# Designing a minibinder against a putative phage head-tail connector

Target sequence: MADNDAFYTLEQLKKQCRVDWSDDDEMIQLYGDTAFEAVSTYLDRKIIPESQTPVDFTEVAYNKKIKMAIFLITDDLYNNRGSQNDYQIYENAALKLLLDPMKRLYIGISA

Starting binder sequence: SEAERESELLLEEIKAKLRELRAQGLPGLADQIEANAERGIAILKEEDERQERERRRRERAARQ

Co-folded model of the target and the binder:
């Protein structure tokens, strides 16, 4: 079973997307898993279960802000099929609020 | 509960950020994001409540 079951359930993803039918289950699961990877890529950190301690700065423990970001992205992917207008810029601002405090710091900042 | 308050504060932070989108003339986008965030927060609160009830039930059983 995929490790992502420790982070969210299909039922939760469907509730987020306002879906109560089963025809889209595989697609909604794919969008949730895609959102998880997009968040991890944005943070430039591996997301590990909340109960585990990060080994170093390359990891981040799962938390509510990450879960919310996954929900918002999943809903966008499902209902908008990949936003291609001004929404991406301003939706990124809300995602940045959730995620930027956890982004991996780089050399220019650590000096 | 403390977890529930944390989730409500997170929603308030998101709503404050959406004020900028409304000021930029994008109230429809702001409304969509707010609705999505409210649904997500509701899911988190339900999860927190279930986990708290199960934790208390297990603790009570363990003490007997």

The target was a putative head-tail connector protein from unclassified Caudoviricetes, and the binder was a 64-residue minibinder that met it with two helices. All structures were modeled, and every statement about binding is a prediction from those models, with nothing measured.

The site was largely helical and combined several kinds of surface. The target offered positive charges at K15, R18, K64, K65 and K67, a negative one at D75, polar groups at Q12 and Q16, and nonpolar surface at M68, F71, A93, A94, L97 and L98. The binder's first helix ran past target K64, K65, L98 and A93, while its second covered Q12 to R18 and K64 to D75. The starting design served as the first lead.

## 1. R22G

R22G ranked lower than the starting design. Binder R22, in the first helix, had made no lasting contact with the target, and the glycine only grazed target Y90. Binder L18 and L21 also reached Y90, and L26 met target D86, without net benefit. Glycine's flexibility may have unsettled the helix, but the contacts did not account for the drop.

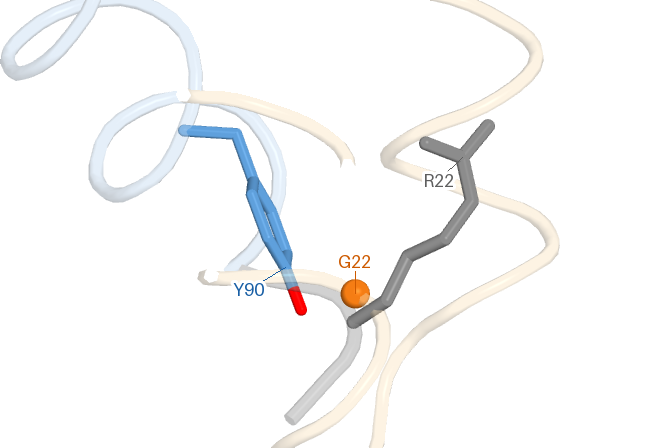
R22G near target Y90, with the old side chain in gray, the new one in orange and target residues in blue. In every panel, a dashed line is a polar contact in that particular model; a bond that most other predictions lack is treated as absent in the text.

## 2. Q32I/Q51N

With Q32I/Q51N, computed binding went up, and the candidate became the current lead. Both positions lay in the binder's second helix, and neither held a consistent target contact before or after. The interface offered no explanation, and neither mutation could be credited alone.

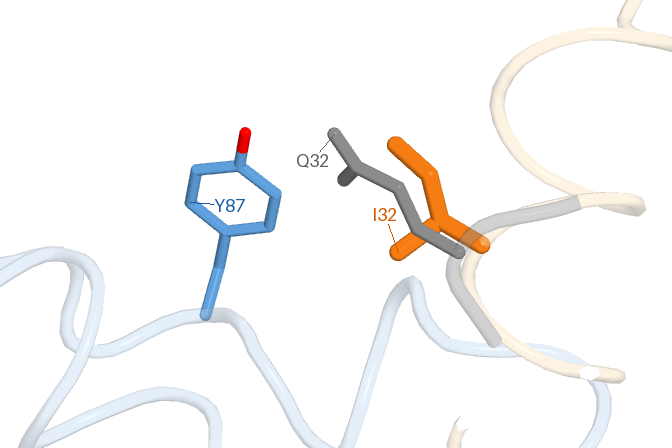
Q32I with target Y87.

## 3. R39Y/E46N

R39Y/E46N ranked far lower than the current lead, and the complex could not be modeled reliably. In the lead, binder R39 had lain along target R18, hydrogen-bonded to the backbone of Q16 and formed a salt bridge with D75. Binder E46 had paired with target K15. Both replacements were neutral, so the loss of these charge pairs was a plausible cause.

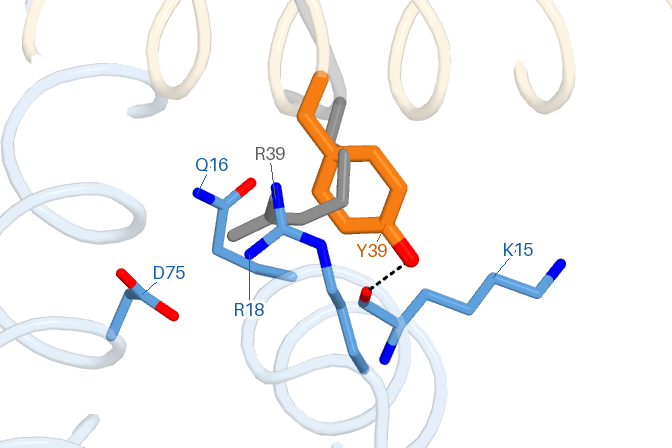
R39Y with target K15, Q16, R18 and D75.

## 4. K17R/I43F

Computed binding fell steeply with K17R/I43F, leaving no trustworthy placement of the binder. Binder K17 had rested against target A93 and L97, and I43 had nestled among target Q12, K15, Q16 and F71. A phenyl ring may have been too large for that enclosed space, though the bulkier arginine could also have been responsible.

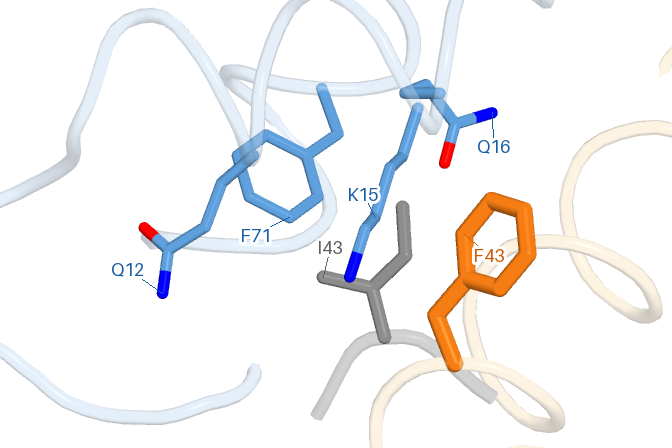
I43F among target Q12, K15, Q16 and F71.

## 5. E47Q

E47Q ranked lower. Binder E47, in the second helix, had made a hydrogen bond to target Q12 and a salt bridge to K67. Glutamine, nearly the same shape but neutral, kept the hydrogen bond and lost the salt bridge, suggesting that the charge itself was useful.

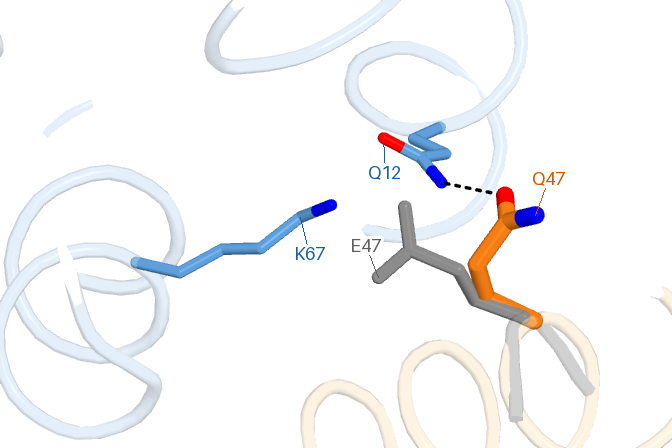
E47Q with target Q12 and K67.

## 6. L10V/L21R

L10V/L21R sent computed binding far down, and the binder's position became uncertain. Binder L10 had leaned on target K64, K65 and L98, whereas L21 had no persistent contact in this lead. Valine is shorter than leucine and less suited to a helix, so it may have underfilled that patch. The new charge at position 21 could have contributed too.

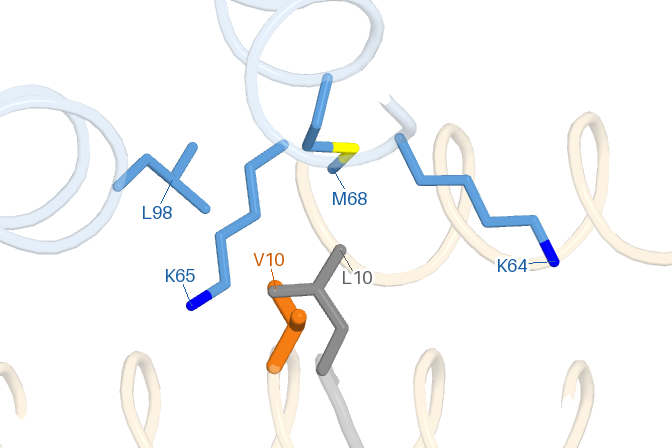
L10V with target K64, K65, M68 and L98.

## 7. E6L/R39F/E47H

The triple mutation E6L/R39F/E47H ranked far lower and gave no dependable model of the complex. Each original binder residue had formed a salt bridge: E6 with target K64, R39 with D75 and E47 with K67. Replacing them with largely uncharged side chains probably removed too much charge complementarity, although their shares could not be separated.

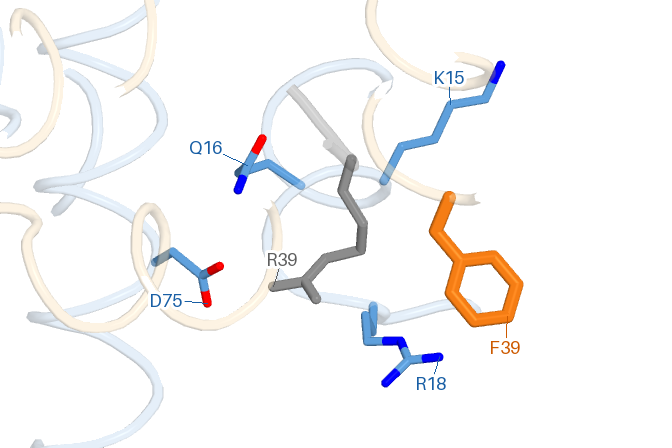
R39F, laid onto the earlier design's pose, with target K15, Q16, R18 and D75.

## 8. K17N

K17N ranked higher and was carried forward as the current lead. The binder's lysine had touched target A93 and L97, and the shorter asparagine touched A94 and L97. Binder L18 also reached A94, while L10 lost target L98. Removing a long, charged side chain may have let the first helix settle more comfortably against this nonpolar patch.

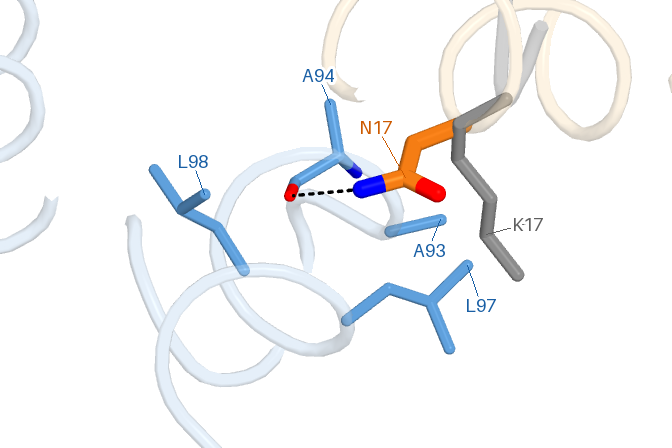
K17N with target A93, A94, L97 and L98.

## 9. R39Y

On its own, R39Y lowered computed binding sharply. The tyrosine still lay against target R18, but the salt bridge to D75 and the hydrogen bond to the Q16 backbone were gone. Arginine's polar bonds apparently outweighed any repulsion from the target's R18. This mutation could have explained much of the drop in candidate 3.

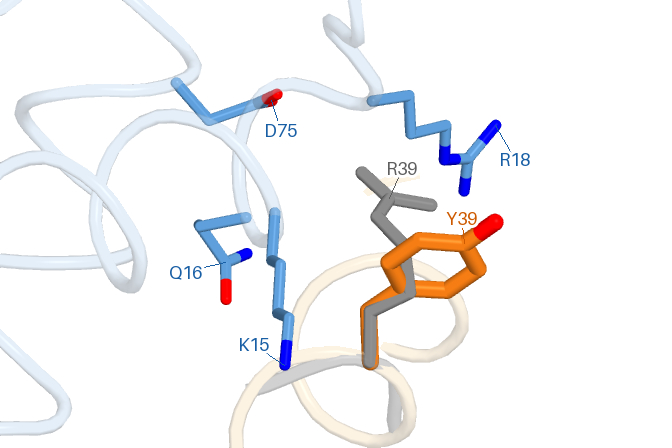
R39Y with target K15, Q16, R18 and D75.

## 10. R39S/E46Q

R39S/E46Q ranked below the current lead. Binder S39 only skimmed target Q16 and R18 and made no bond to D75, while Q46 kept just a faint contact with K15 in place of a salt bridge. The drop was smaller than for R39Y alone, hinting that a bulky ring at position 39 carried a cost beyond the lost bonds.

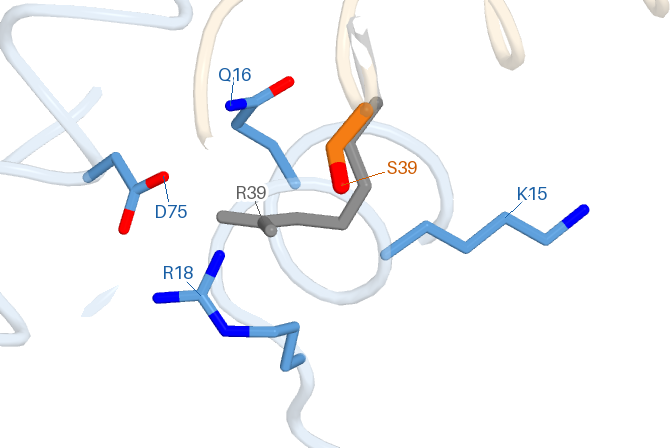
R39S with target K15, Q16, R18 and D75.

## 11. A3G/S7T/I33L

Computed binding rose with A3G/S7T/I33L, which became the current lead. Binder G3 kept the backbone hydrogen bond to target K64, and T7 kept serine's hydrogen bond to the same residue. In the second helix, I33 had only brushed target L72 and N92, whereas L33 sat against A94.

Nearby contacts shifted as well. Binder E13 settled against target K65 and L21 against A93, while N17 and L18 left A94. Binder E6 lost its salt bridge to K64 and approached the target's similarly charged E50. Better nonpolar packing was a possible source of the gain, but no single mutation was isolated.

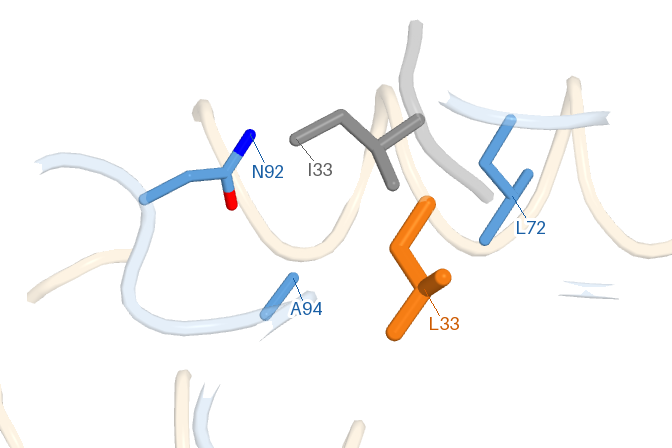
I33L with target L72, N92 and A94.

## 12. E20R/L21Y

E20R/L21Y ranked lower. Binder E20 had rested on target L97, a contact the arginine did not keep. L21 had spanned target A93, A94 and L97, but tyrosine held only A93, adding a hydrogen bond to its backbone. Binder L29, I32 and L33 picked up target Y90, while E13 and I14 lost packing against K65 and M68. The new contacts seemed a poor trade for the old.

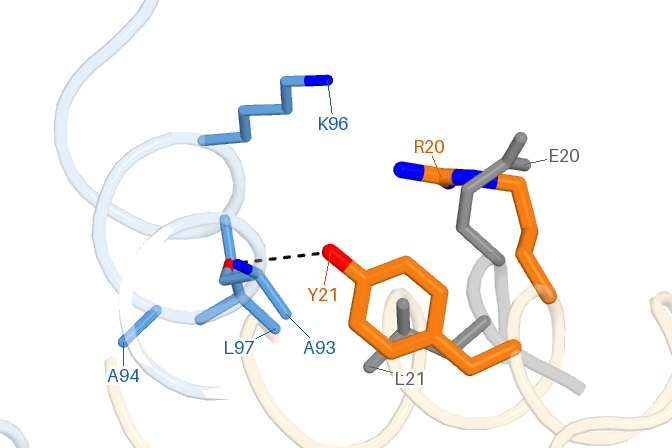
L21Y and E20R with target A93, A94, K96 and L97.

## 13. I41Y

I41Y brought a large fall in computed binding. Binder I41, in the second helix, had fitted against target M68, which the tyrosine scarcely reached. Packing also loosened between binder E13 and target K65, and between binder L21 and target A94. The large, polar-tipped ring probably did not fit where a compact aliphatic side chain had.

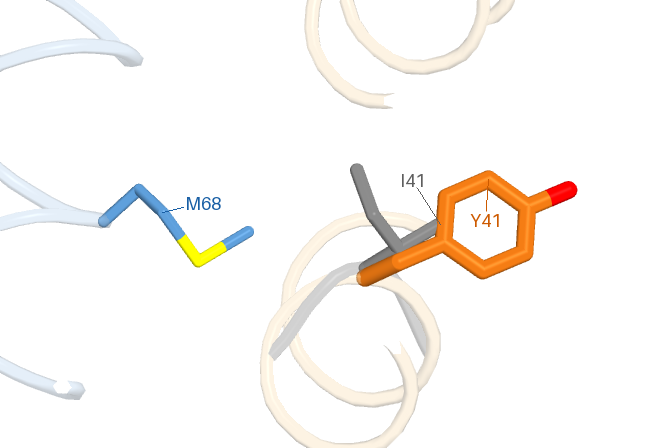
I41Y with target M68.

## 14. E46D/E47L

E46D/E47L ranked far below the current lead. Aspartate kept the charge at binder position 46 but, being shorter, made only marginal contact with target K15. L47 could form neither the hydrogen bond to Q12 nor the salt bridge to K67. Farther away, binder L21 lost target L97, and L29 lost A93 and A94. The pair suggested that both reach and charge mattered here.

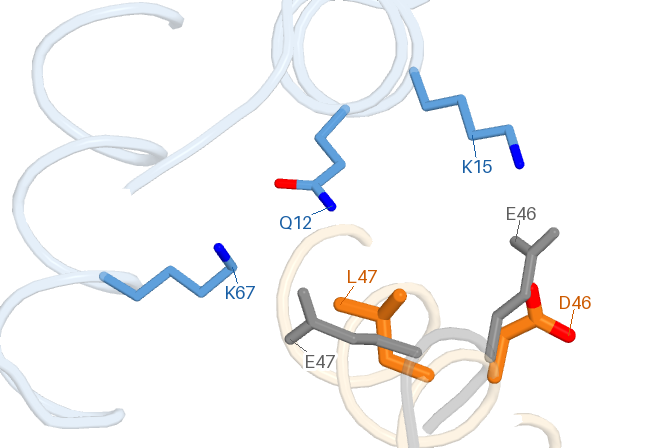
E47L and E46D with target Q12, K15 and K67.

## 15. N17S/L33I

Computed binding dropped heavily for N17S/L33I. Binder S17 still touched target L97, but the restored isoleucine at position 33 had only glancing contact with N92 and A94. Binder I14 gained target L98, while E13 and E20 lost packing against K65 and L97. This was consistent with leucine fitting better at 33, though the serine might have shared the responsibility.

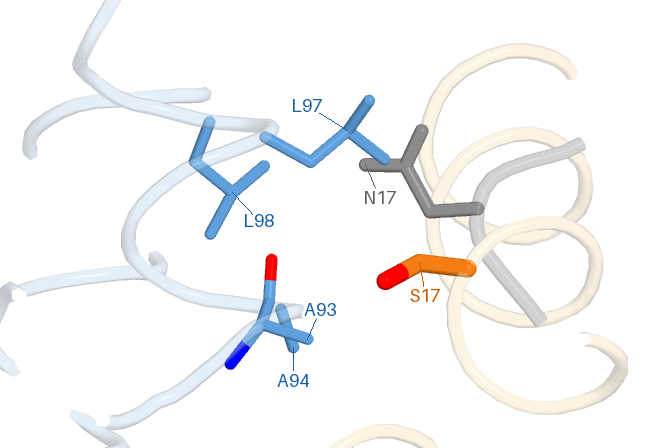
N17S with target A93, A94, L97 and L98.

## 16. L33V/E47K/D48G

L33V/E47K/D48G ranked far lower, with no binding arrangement predicted with confidence. Valine shortened the binder side chain that had met target A94. E47K put a positive charge where glutamate had paired with target K67, and D48G removed a salt-bridge partner of target K64 while placing glycine in a helix. Any of these could have harmed the fit.

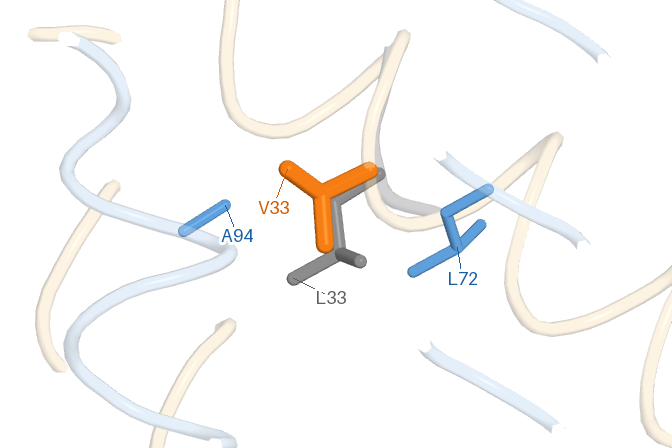
L33V, laid onto the earlier design's pose, with target L72 and A94.

## 17. L44M

L44M left computed binding essentially unchanged, and the current lead was kept. Binder L44 had sat against target K64, K67 and F71. Methionine preserved those contacts and added M68, which also gained binder A37 and lost I14. A flexible nonpolar side chain of similar size appeared to serve equally well.

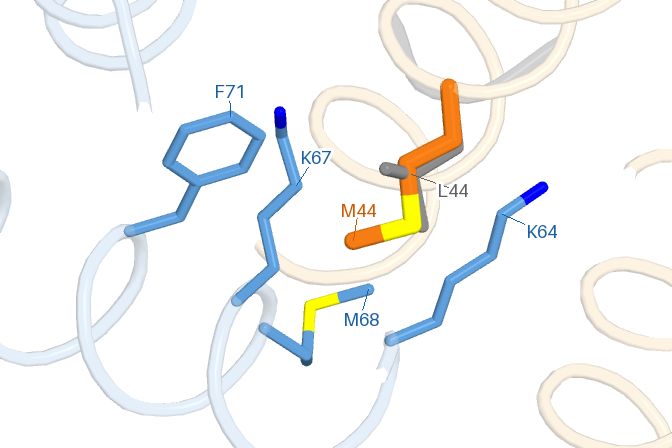
L44M with target K64, K67, M68 and F71.

## 18. E13D/L21M/R39M

With E13D/L21M/R39M, the ranking fell a long way. Binder D13 kept the salt bridge to target K65 but no longer lay along it, and M21 held A94 without A93 or L97. M39 touched target K15, Q16 and R18 but lost arginine's bonds to D75 and the Q16 backbone. Binder L29 also left target A93 and A94, and L44 left F71. Given candidate 9, losing R39 was a likely contributor.

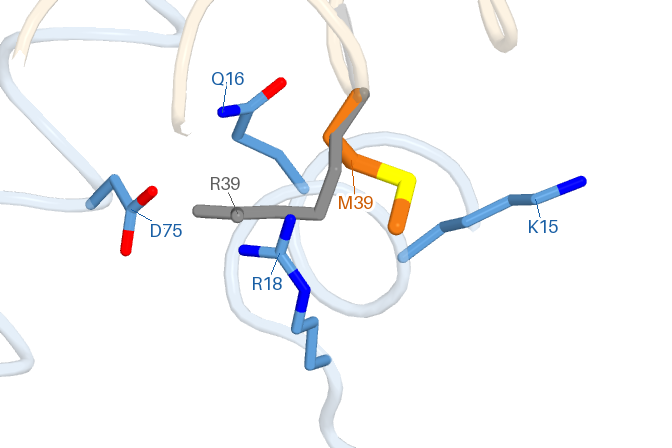
R39M with target K15, Q16, R18 and D75.

## 19. E47Q

E47Q, now applied to the lead from candidate 11, ranked lower. As in candidate 5, the binder's glutamine retained the hydrogen bond to target Q12 and gave up the salt bridge to K67. Binder L44 also slipped off target F71. The same result in a different background strengthened the case for a negative charge here.

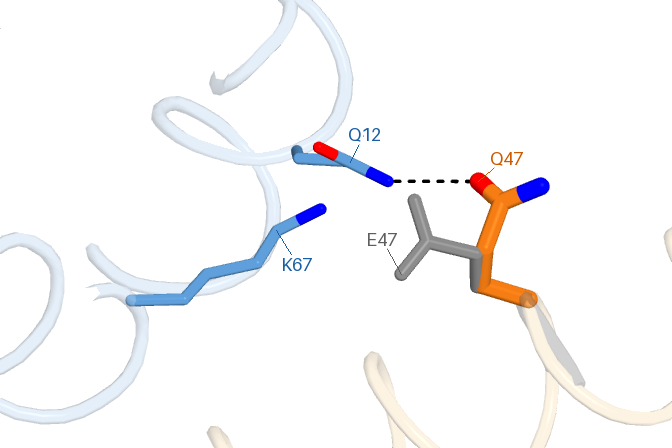
E47Q with target Q12 and K67.

## The final design and what the target favors

Candidate 11 was the best design overall. It carried A3G, S7T, K17N, Q32I, I33L and Q51N, ranked far higher than the start, and had a confidently predicted interface.

Final binder sequence: SEGERETELLLEEIKANLRELRAQGLPGLADILEANAERGIAILKEEDERNERERRRRERAARQ

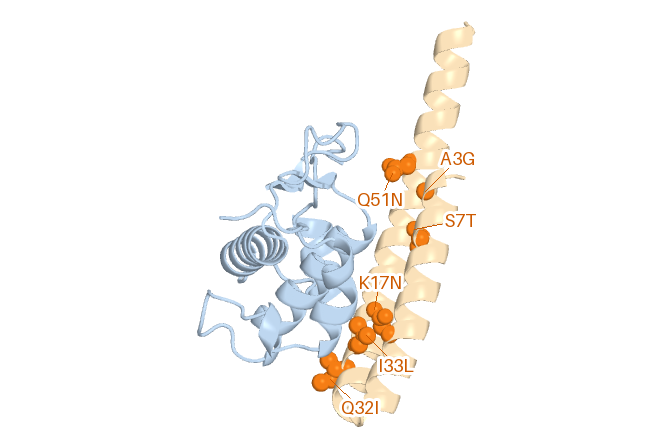
The final complex, with the target in pale blue, the binder in pale orange and side chains that differ from the start as orange spheres.

The predictions favored long, charged side chains on the binder's second helix. The clearest cases were arginine at 39, bonded to target D75 and the Q16 backbone, and glutamate at 47, paired with K67. Binder E46, D48 and E13 met target K15, K64 and K65, though none was tested alone.

Between these charges, the models favored aliphatic side chains of moderate size: isoleucine at 41 against target M68, and leucine or methionine at 44 against K64, K67 and F71. Binder I43 among target Q12, K15, Q16 and F71, and L10 beside K64, K65 and M68, also looked worth keeping, on evidence from combined mutations. At the target's A93, A94 and L97 patch, asparagine was preferred to lysine at binder position 17, and the top-ranked design had leucines at 21, 29 and 33.

The predictions argued against neutralizing position 39 or 47 and against tyrosine at 39 or 41. Less directly, they discouraged aromatic rings at 21 and 43, shorter side chains at 10, 33 and 46, and a positive charge at 47.